# A nanobody against a halobacterial ASCH domain-containing protein

The target, an ASCH domain-containing protein from Halobacteria: MSDNEHREIKFADELVAPLLDGEKEATVRYDGFRGVGVGDTLLGTTTDGTPFAELEITRTATVLAVEAHDVIEVFGAKYSSTCPEDVIKSLNKHYDESIGPGTTVQVLVYEVQNRLDTNY

The starting nanobody: QVQLVETGGGSVQAGDSLTLSCAASERILNVYLIGWYRQVPGKEREPVAALLVAKDRTNYADSVEGRFTISRDNAKNTMYLRMSSLKPEDTAVYYCAALLADRGGSAEYYWGQGTQVTVSS

Co-folded model of the target and the binder:
Amino acid sequence: MSDNEHREIKFADELVAPLLDGEKEATVRYDGFRGVGVGDTLLGTTTDGTPFAELEITRTATVLAVEAHDVIEVFGAKYSSTCPEDVIKSLNKHYDESIGPGTTVQVLVYEVQNRLDTNY
Amino acid sequence: QVQLVETGGGSVQAGDSLTLSCAASERILNVYLIGWYRQVPGKEREPVAALLVAKDRTNYADSVEGRFTISRDNAKNTMYLRMSSLKPEDTAVYYCAALLADRGGSAEYYWGQGTQVTVSS
Repeated sequence: MSDNEHREIKFADELVAPLLDGEKEATVRYDGFRGVGVGDTLLGTTTDGTPFAELEITRTATVLAVEAHDVIEVFGAKYSSTCPEDVIKSLNKHYDESIGPGTTVQVLVYEVQNRLDTNY
Repeated sequence: QVQLVETGGGSVQAGDSLTLSCAASERILNVYLIGWYRQVPGKEREPVAALLVAKDRTNYADSVEGRFTISRDNAKNTMYLRMSSLKPEDTAVYYCAALLADRGGSAEYYWGQGTQVTVSS
């Protein structure tokens, strides 16, 4: 029996506003999202698990970590890092694994389909 | 329409070398990234080596660093993967891939058909 809920994707609380404002349109993940495809919808959640948006995946790529910044630029997506080194530093903050330039990562580009935080 | 054709796969012994070729159509004008992926049955494709064309920069997966070399012959519109010190763990179907932009600023991946590399111990 497959779940019919959208898979959750967690964001740091400070990233929620930029994401909803269209200033953050991509994320880089080390694991857990390899099976995500274009057209999939993910449920964006805060660090405490509160849903804030449904995000439609518009582009994906599985690449080496050193390439992720440039691939996001080629996809035309807004993203927080300014260089490949910033991507790797960010990944090492979030994962217990030692992540280097030659580590396989997933780039996800998304659009906000529905905001879920609008009734507070 | 982009066409990528891999050649050069085959069966070799551990420790041997093998060079793969990827011929691209004359219509590849906007290549941002071109590279090699590999896939073992039951697993997802993994990047092996890539060239960021605008920066003329080569990148390698940790598992092949120091053993594999990606190169390109622009006159022939062909990319190569030189694989040395091959191990049984390198056994896979190897795909070349290109990330191309269209005129609207979108980018899409294009894939070859794959070529089998088998390394016996």

The site combined a target strand, Arg59 to Leu64, with a helix carrying acidic Glu67 and Asp70 beside hydrophobic Val66, Val71, Val74 and Phe75. The binder's three variable loops (CDRs) met the helix, while CDR3 and the framework reached the strand. Numbering is sequential along each chain and follows no antibody scheme.

All structures were computed, so every binding effect is a prediction rather than a measurement. Each variant was made from and compared with the reference, the best design up to that point.

## The helix and its surroundings

The combination of valine in place of Leu52, phenylalanine in place of Arg57 and methionine in place of Asn59 greatly diminished predicted affinity. In CDR2, Val52 only grazed target Asp70, where leucine had packed against both helix acids. Phe57 and Met59 gained nonpolar contacts around target Val66, but asparagine's hydrogen bond to target Glu67 vanished. No single mutation could be blamed.

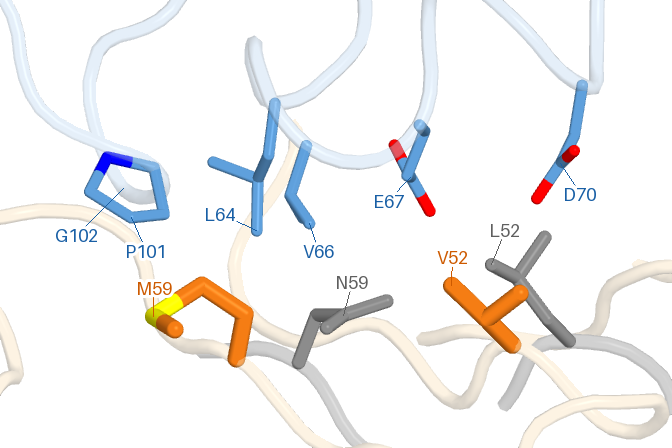
Methionine in place of Asn59 and valine in place of Leu52, with old side chains gray, new ones orange, and target residues including Val66, Glu67 and Asp70 blue. In every panel, a dashed line is a polar contact in that particular model; only those that persist from model to model count as bonds in the text.

In the modeled complex, valine in place of Ala107 was affinity-neutral. This CDR3 residue kept its contact with target Phe75, reached Val74 and formed a backbone hydrogen bond to target Arg59. The additions brought no evident benefit, and the reference stayed unchanged.

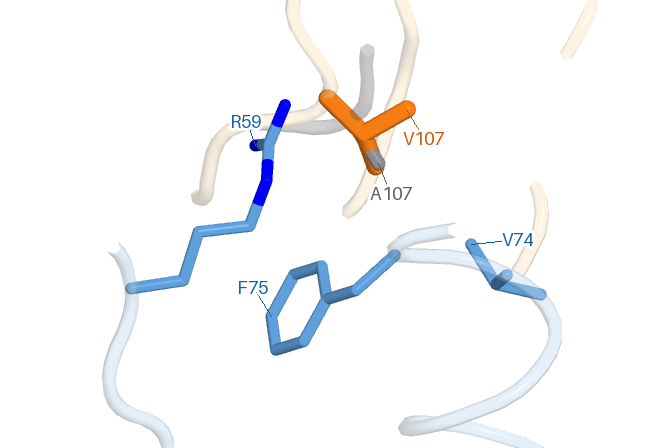
Valine in place of Ala107, with target Arg59, Val74 and Phe75.

Once valine stood in place of Ile34, alanine in place of Thr58 and valine in place of Asp102, predicted binding was neither tighter nor weaker. None of these positions steadily touched the target before or after, which may explain the tolerance. The mutations were not kept.

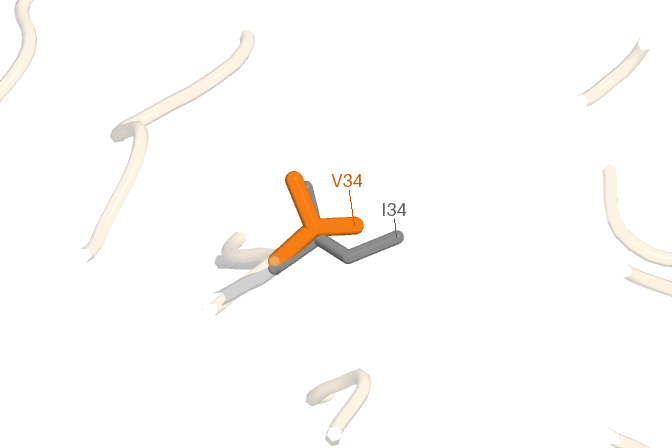
Valine in place of Ile34, with no target residue near enough to draw.

As a result of tryptophan in place of Tyr32 and isoleucine in place of both Leu52 and Leu99, predicted affinity fell. Trp32 in CDR1 spread from target Val74 onto Asp70 and Val71, but both isoleucines only brushed the helix that the leucines had rested against. Branching nearer the backbone may have fitted this surface poorly.

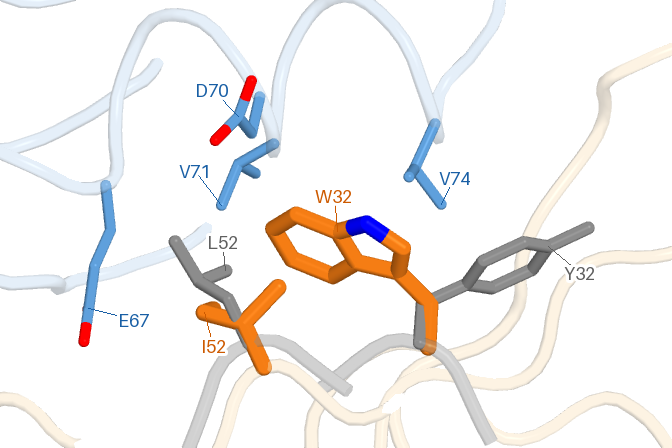
Tryptophan in place of Tyr32 and isoleucine in place of Leu52, with target Glu67, Asp70, Val71 and Val74.

When modeled, tryptophan in place of Asn59 appeared to impair binding severely. It still touched target Val66 but lost both the packing and the hydrogen bond with Glu67, and the nanobody docked differently. The large ring probably could not fit where the small amide had.

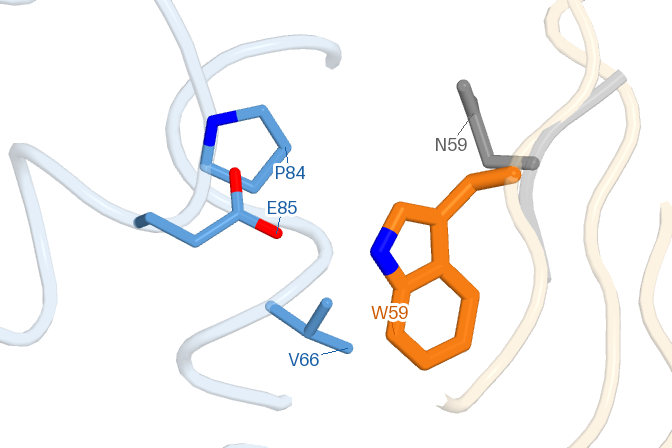
Tryptophan in place of Asn59, with the old binder laid onto the new pose near target Val66, Pro84 and Glu85.

With aspartate in place of Leu33, predicted affinity was retained. Packing against target Glu67 gave way to two neighboring negative charges, and binder Asn59 lost its hydrogen bond to that glutamate. The contacts did not explain this tolerance, and the mutation was not carried forward.

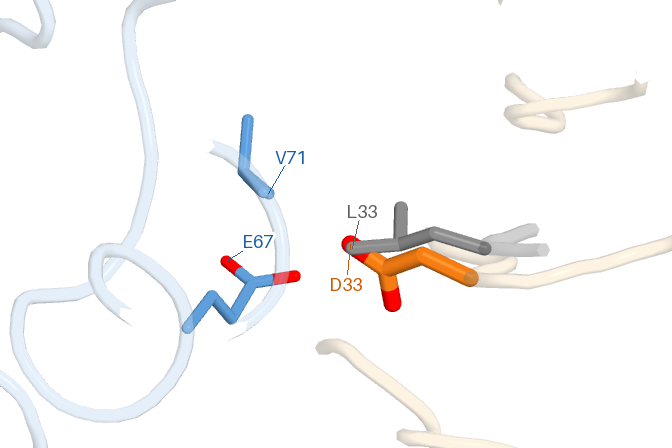
Aspartate in place of Leu33, with target Glu67 and Val71.

For the modeled complex, tyrosine in place of Leu99 was an affinity-reducing change. The ring reached target Phe75 as well as Val74, but binder Ala107 lost target Phe75 and binder Tyr109 lost target Ala61. The added bulk may have displaced its CDR3 neighbors.

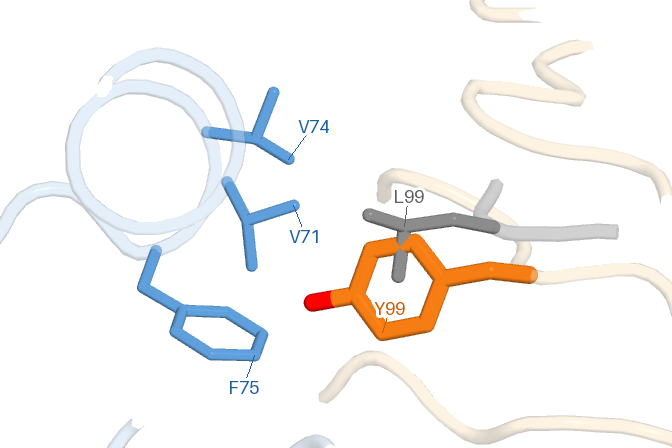
Tyrosine in place of Leu99, with target Val71, Val74 and Phe75.

Once isoleucine was introduced in place of Asn59, the nanobody was predicted to bind far more weakly. Isoleucine lay against target Leu64, Val66 and Glu67 but offered no side-chain hydrogen bond. Since the Asp33 variant had lost that bond harmlessly, the cost may have come from pressing a nonpolar group against the target's acid.

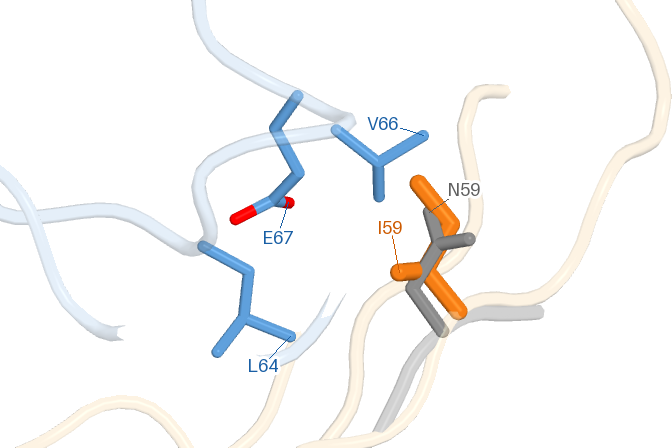
Isoleucine in place of Asn59, with target Leu64, Val66 and Glu67.

## CDR3 between helix and strand

Leucine in place of Tyr32, glycine in place of Ser106 and glutamine in place of Tyr109 resulted in lower predicted affinity. Leu32 kept target Val74 and added Val71, but Gly106 lost the hydrogen bond to target Arg59, and Gln109 left target Ala61. A looser hold on the strand was a plausible cause.

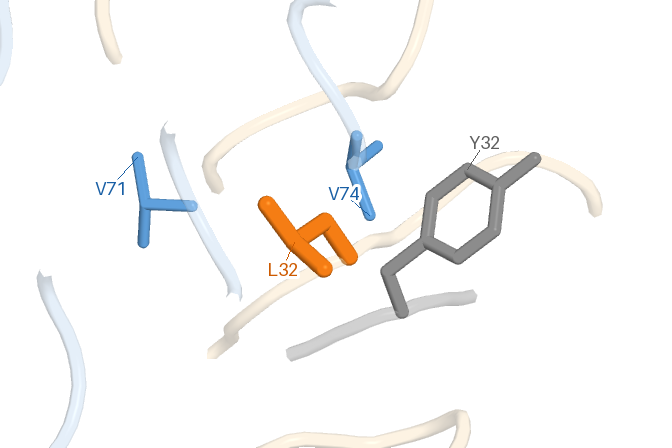
Leucine in place of Tyr32, with target Val71 and Val74.

Modeled together, lysine in place of Leu33, isoleucine in place of Leu99 and aspartate in place of Ser106 appeared to impair binding greatly. Lys33 added a salt bridge to target Glu67, while Ile99 and Asp106 lost their respective contacts with target Val74 and Arg59. One new charge pair evidently could not rescue the combination.

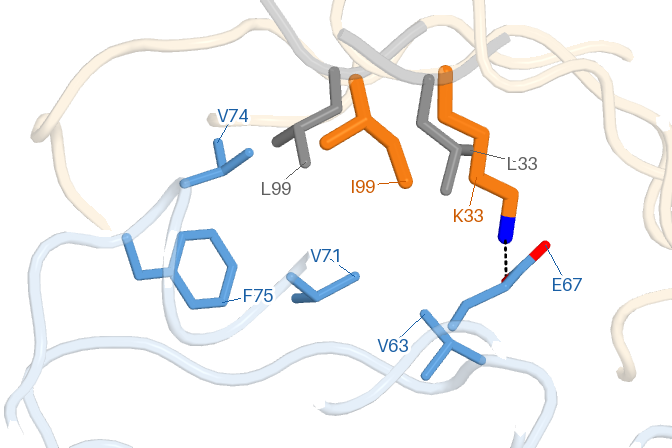
Lysine in place of Leu33 and isoleucine in place of Leu99, with target Glu67, Val71 and Val74.

With arginine in place of Leu99, predicted affinity diminished sharply. Arginine found no lasting contact to replace leucine's with target Val74, and binder Ala107 and Tyr109 again lost their packing. A charged group probably suited this hydrophobic patch poorly.

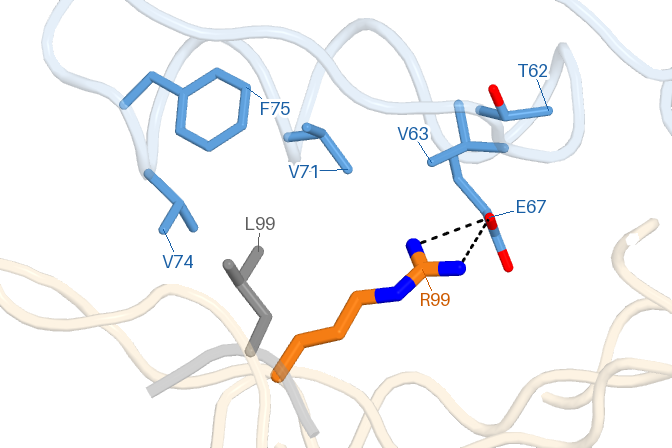
Arginine in place of Leu99, with target residues including Val71, Val74 and Phe75.

In the computed complex, tryptophan in place of Tyr109 was an affinity-enhancing change. It preserved the contact with target Ala61 and extended to Val63, so the larger ring probably covered more of the strand's nonpolar surface. This variant became the reference.

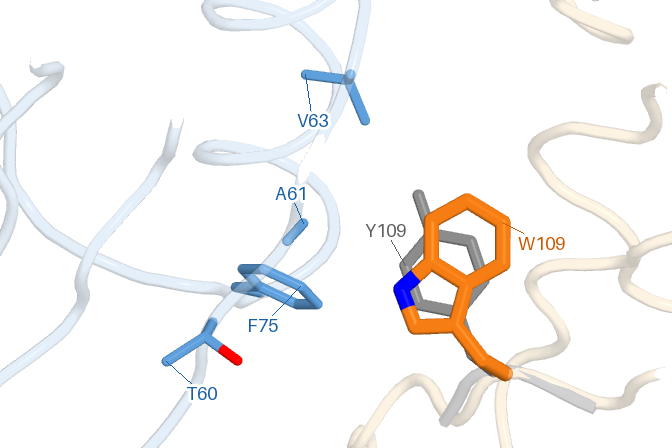
Tryptophan in place of Tyr109, with target Thr60, Ala61, Val63 and Phe75.

## Around the target's acidic residues

Once arginine stood in place of both Ala54 and Lys55, with valine in place of Ala107, the nanobody was predicted to bind more tightly. Arg55 preserved lysine's salt bridge to target Asp70 and also reached Pro84, whereas position 54 still had no stable partner. Val107 exchanged target Phe75 for Val74 and a backbone hydrogen bond to Arg59. Valine alone had been neutral earlier, which hinted at a role for the arginines without isolating either. All three mutations joined Trp109 in the new reference.

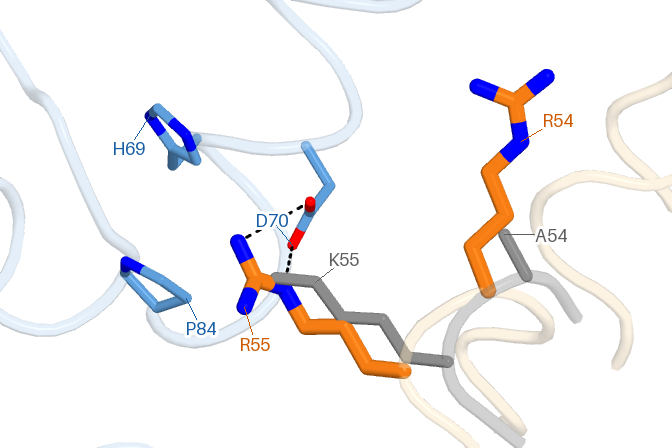
Arginine in place of Lys55 and Ala54, with target His69, Asp70 and Pro84.

As a result of leucine in place of Arg55, arginine in place of Glu108 and asparagine in place of Trp109, much predicted affinity was lost. The nanobody could not be placed reliably, so its new contacts were unknown. Removing both the charge paired with target Asp70 and the ring covering target Ala61 and Val63 was a possible explanation.

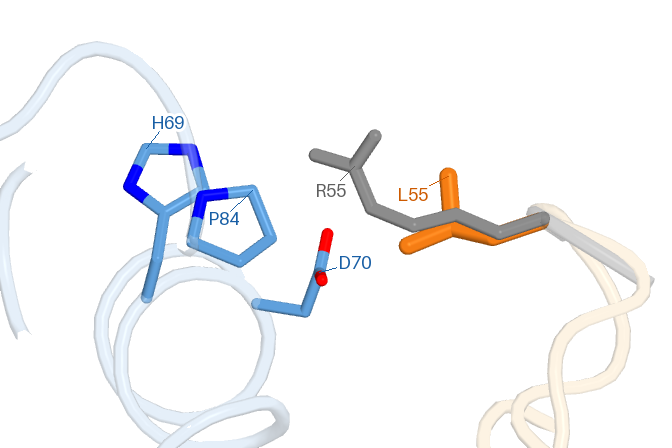
Leucine in place of Arg55, with the variant laid onto the earlier pose near target His69, Asp70 and Pro84.

A model with asparagine in place of Leu33, tyrosine in place of Arg57 and isoleucine in place of Leu99 indicated impaired binding. Asn33 hydrogen-bonded to target Glu67 while binder Asn59 let go of it. Tyr57 touched target Val66 but gave up the salt bridge that arginine made with target Glu85 in the reference. Ile99 merely skimmed the patch where leucine had covered target Val71, Val74 and Phe75. Any of these losses could have contributed.

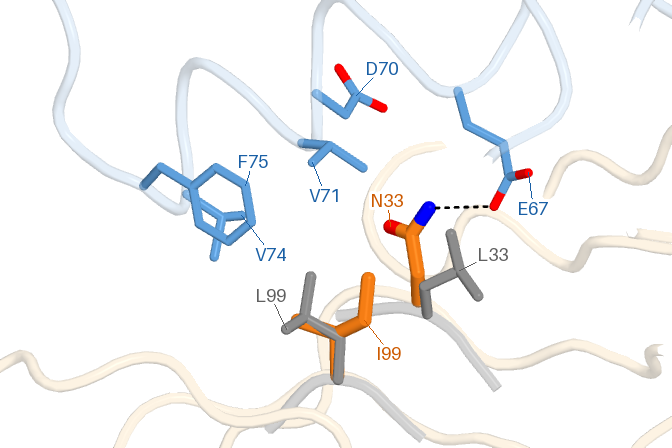
Isoleucine in place of Leu99 and asparagine in place of Leu33, with target Glu67, Val71, Val74 and Phe75.

With alanine in place of Leu33, predicted affinity fell far below that of the reference. Alanine no longer reached target Glu67, and binder Asn59 lost its hydrogen bond there. Given the earlier tolerance of aspartate, filling this space may have mattered more than hydrophobicity.

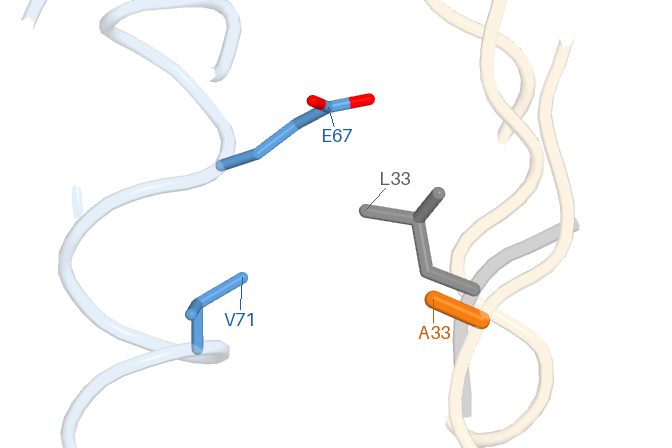
Alanine in place of Leu33, with target Glu67 and Val71.

## The whole interface

The best design, predicted to bind far better than the start, carried Arg54, Arg55, Val107 and Trp109: QVQLVETGGGSVQAGDSLTLSCAASERILNVYLIGWYRQVPGKEREPVAALLVRRDRTNYADSVEGRFTISRDNAKNTMYLRMSSLKPEDTAVYYCAALLADRGGSVEWYWGQGTQVTVSS

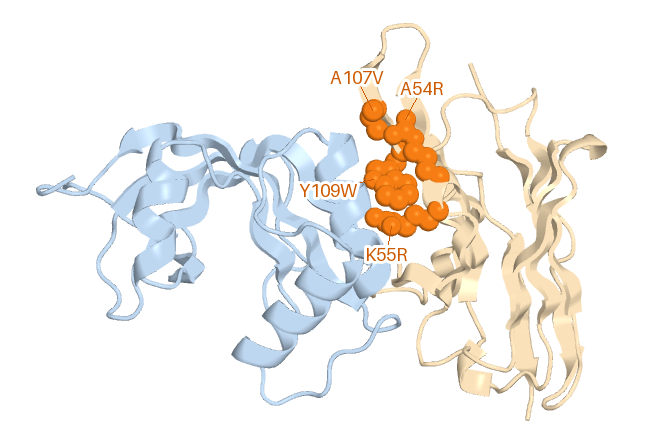
The final complex, with the target pale blue, the binder pale orange and side chains that differ from the start as orange spheres.

The predictions favored a binder with hydrophobic side chains over the target's nonpolar surfaces: leucine at binder position 99 against target Val71, Val74 and Phe75, and a large aromatic at 109 over target Ala61 and Val63. Near the target's acids, they favored a small amide at binder position 59 beside Glu67 and a positive charge at 55 facing Asp70. Binder Leu33 and Leu52 packed alongside, and Arg57 paired with target Glu85, although positions 52, 55 and 57 were only varied in combinations. The binder's framework contacts through Tyr37, Glu44, Pro47 and Asp62 went untested.

The predictions disfavored nonpolar replacements for binder Asn59, alanine at 33, and tyrosine, arginine or probably isoleucine at 99. They also warned against accepting a new contact at the expense of packing already in place.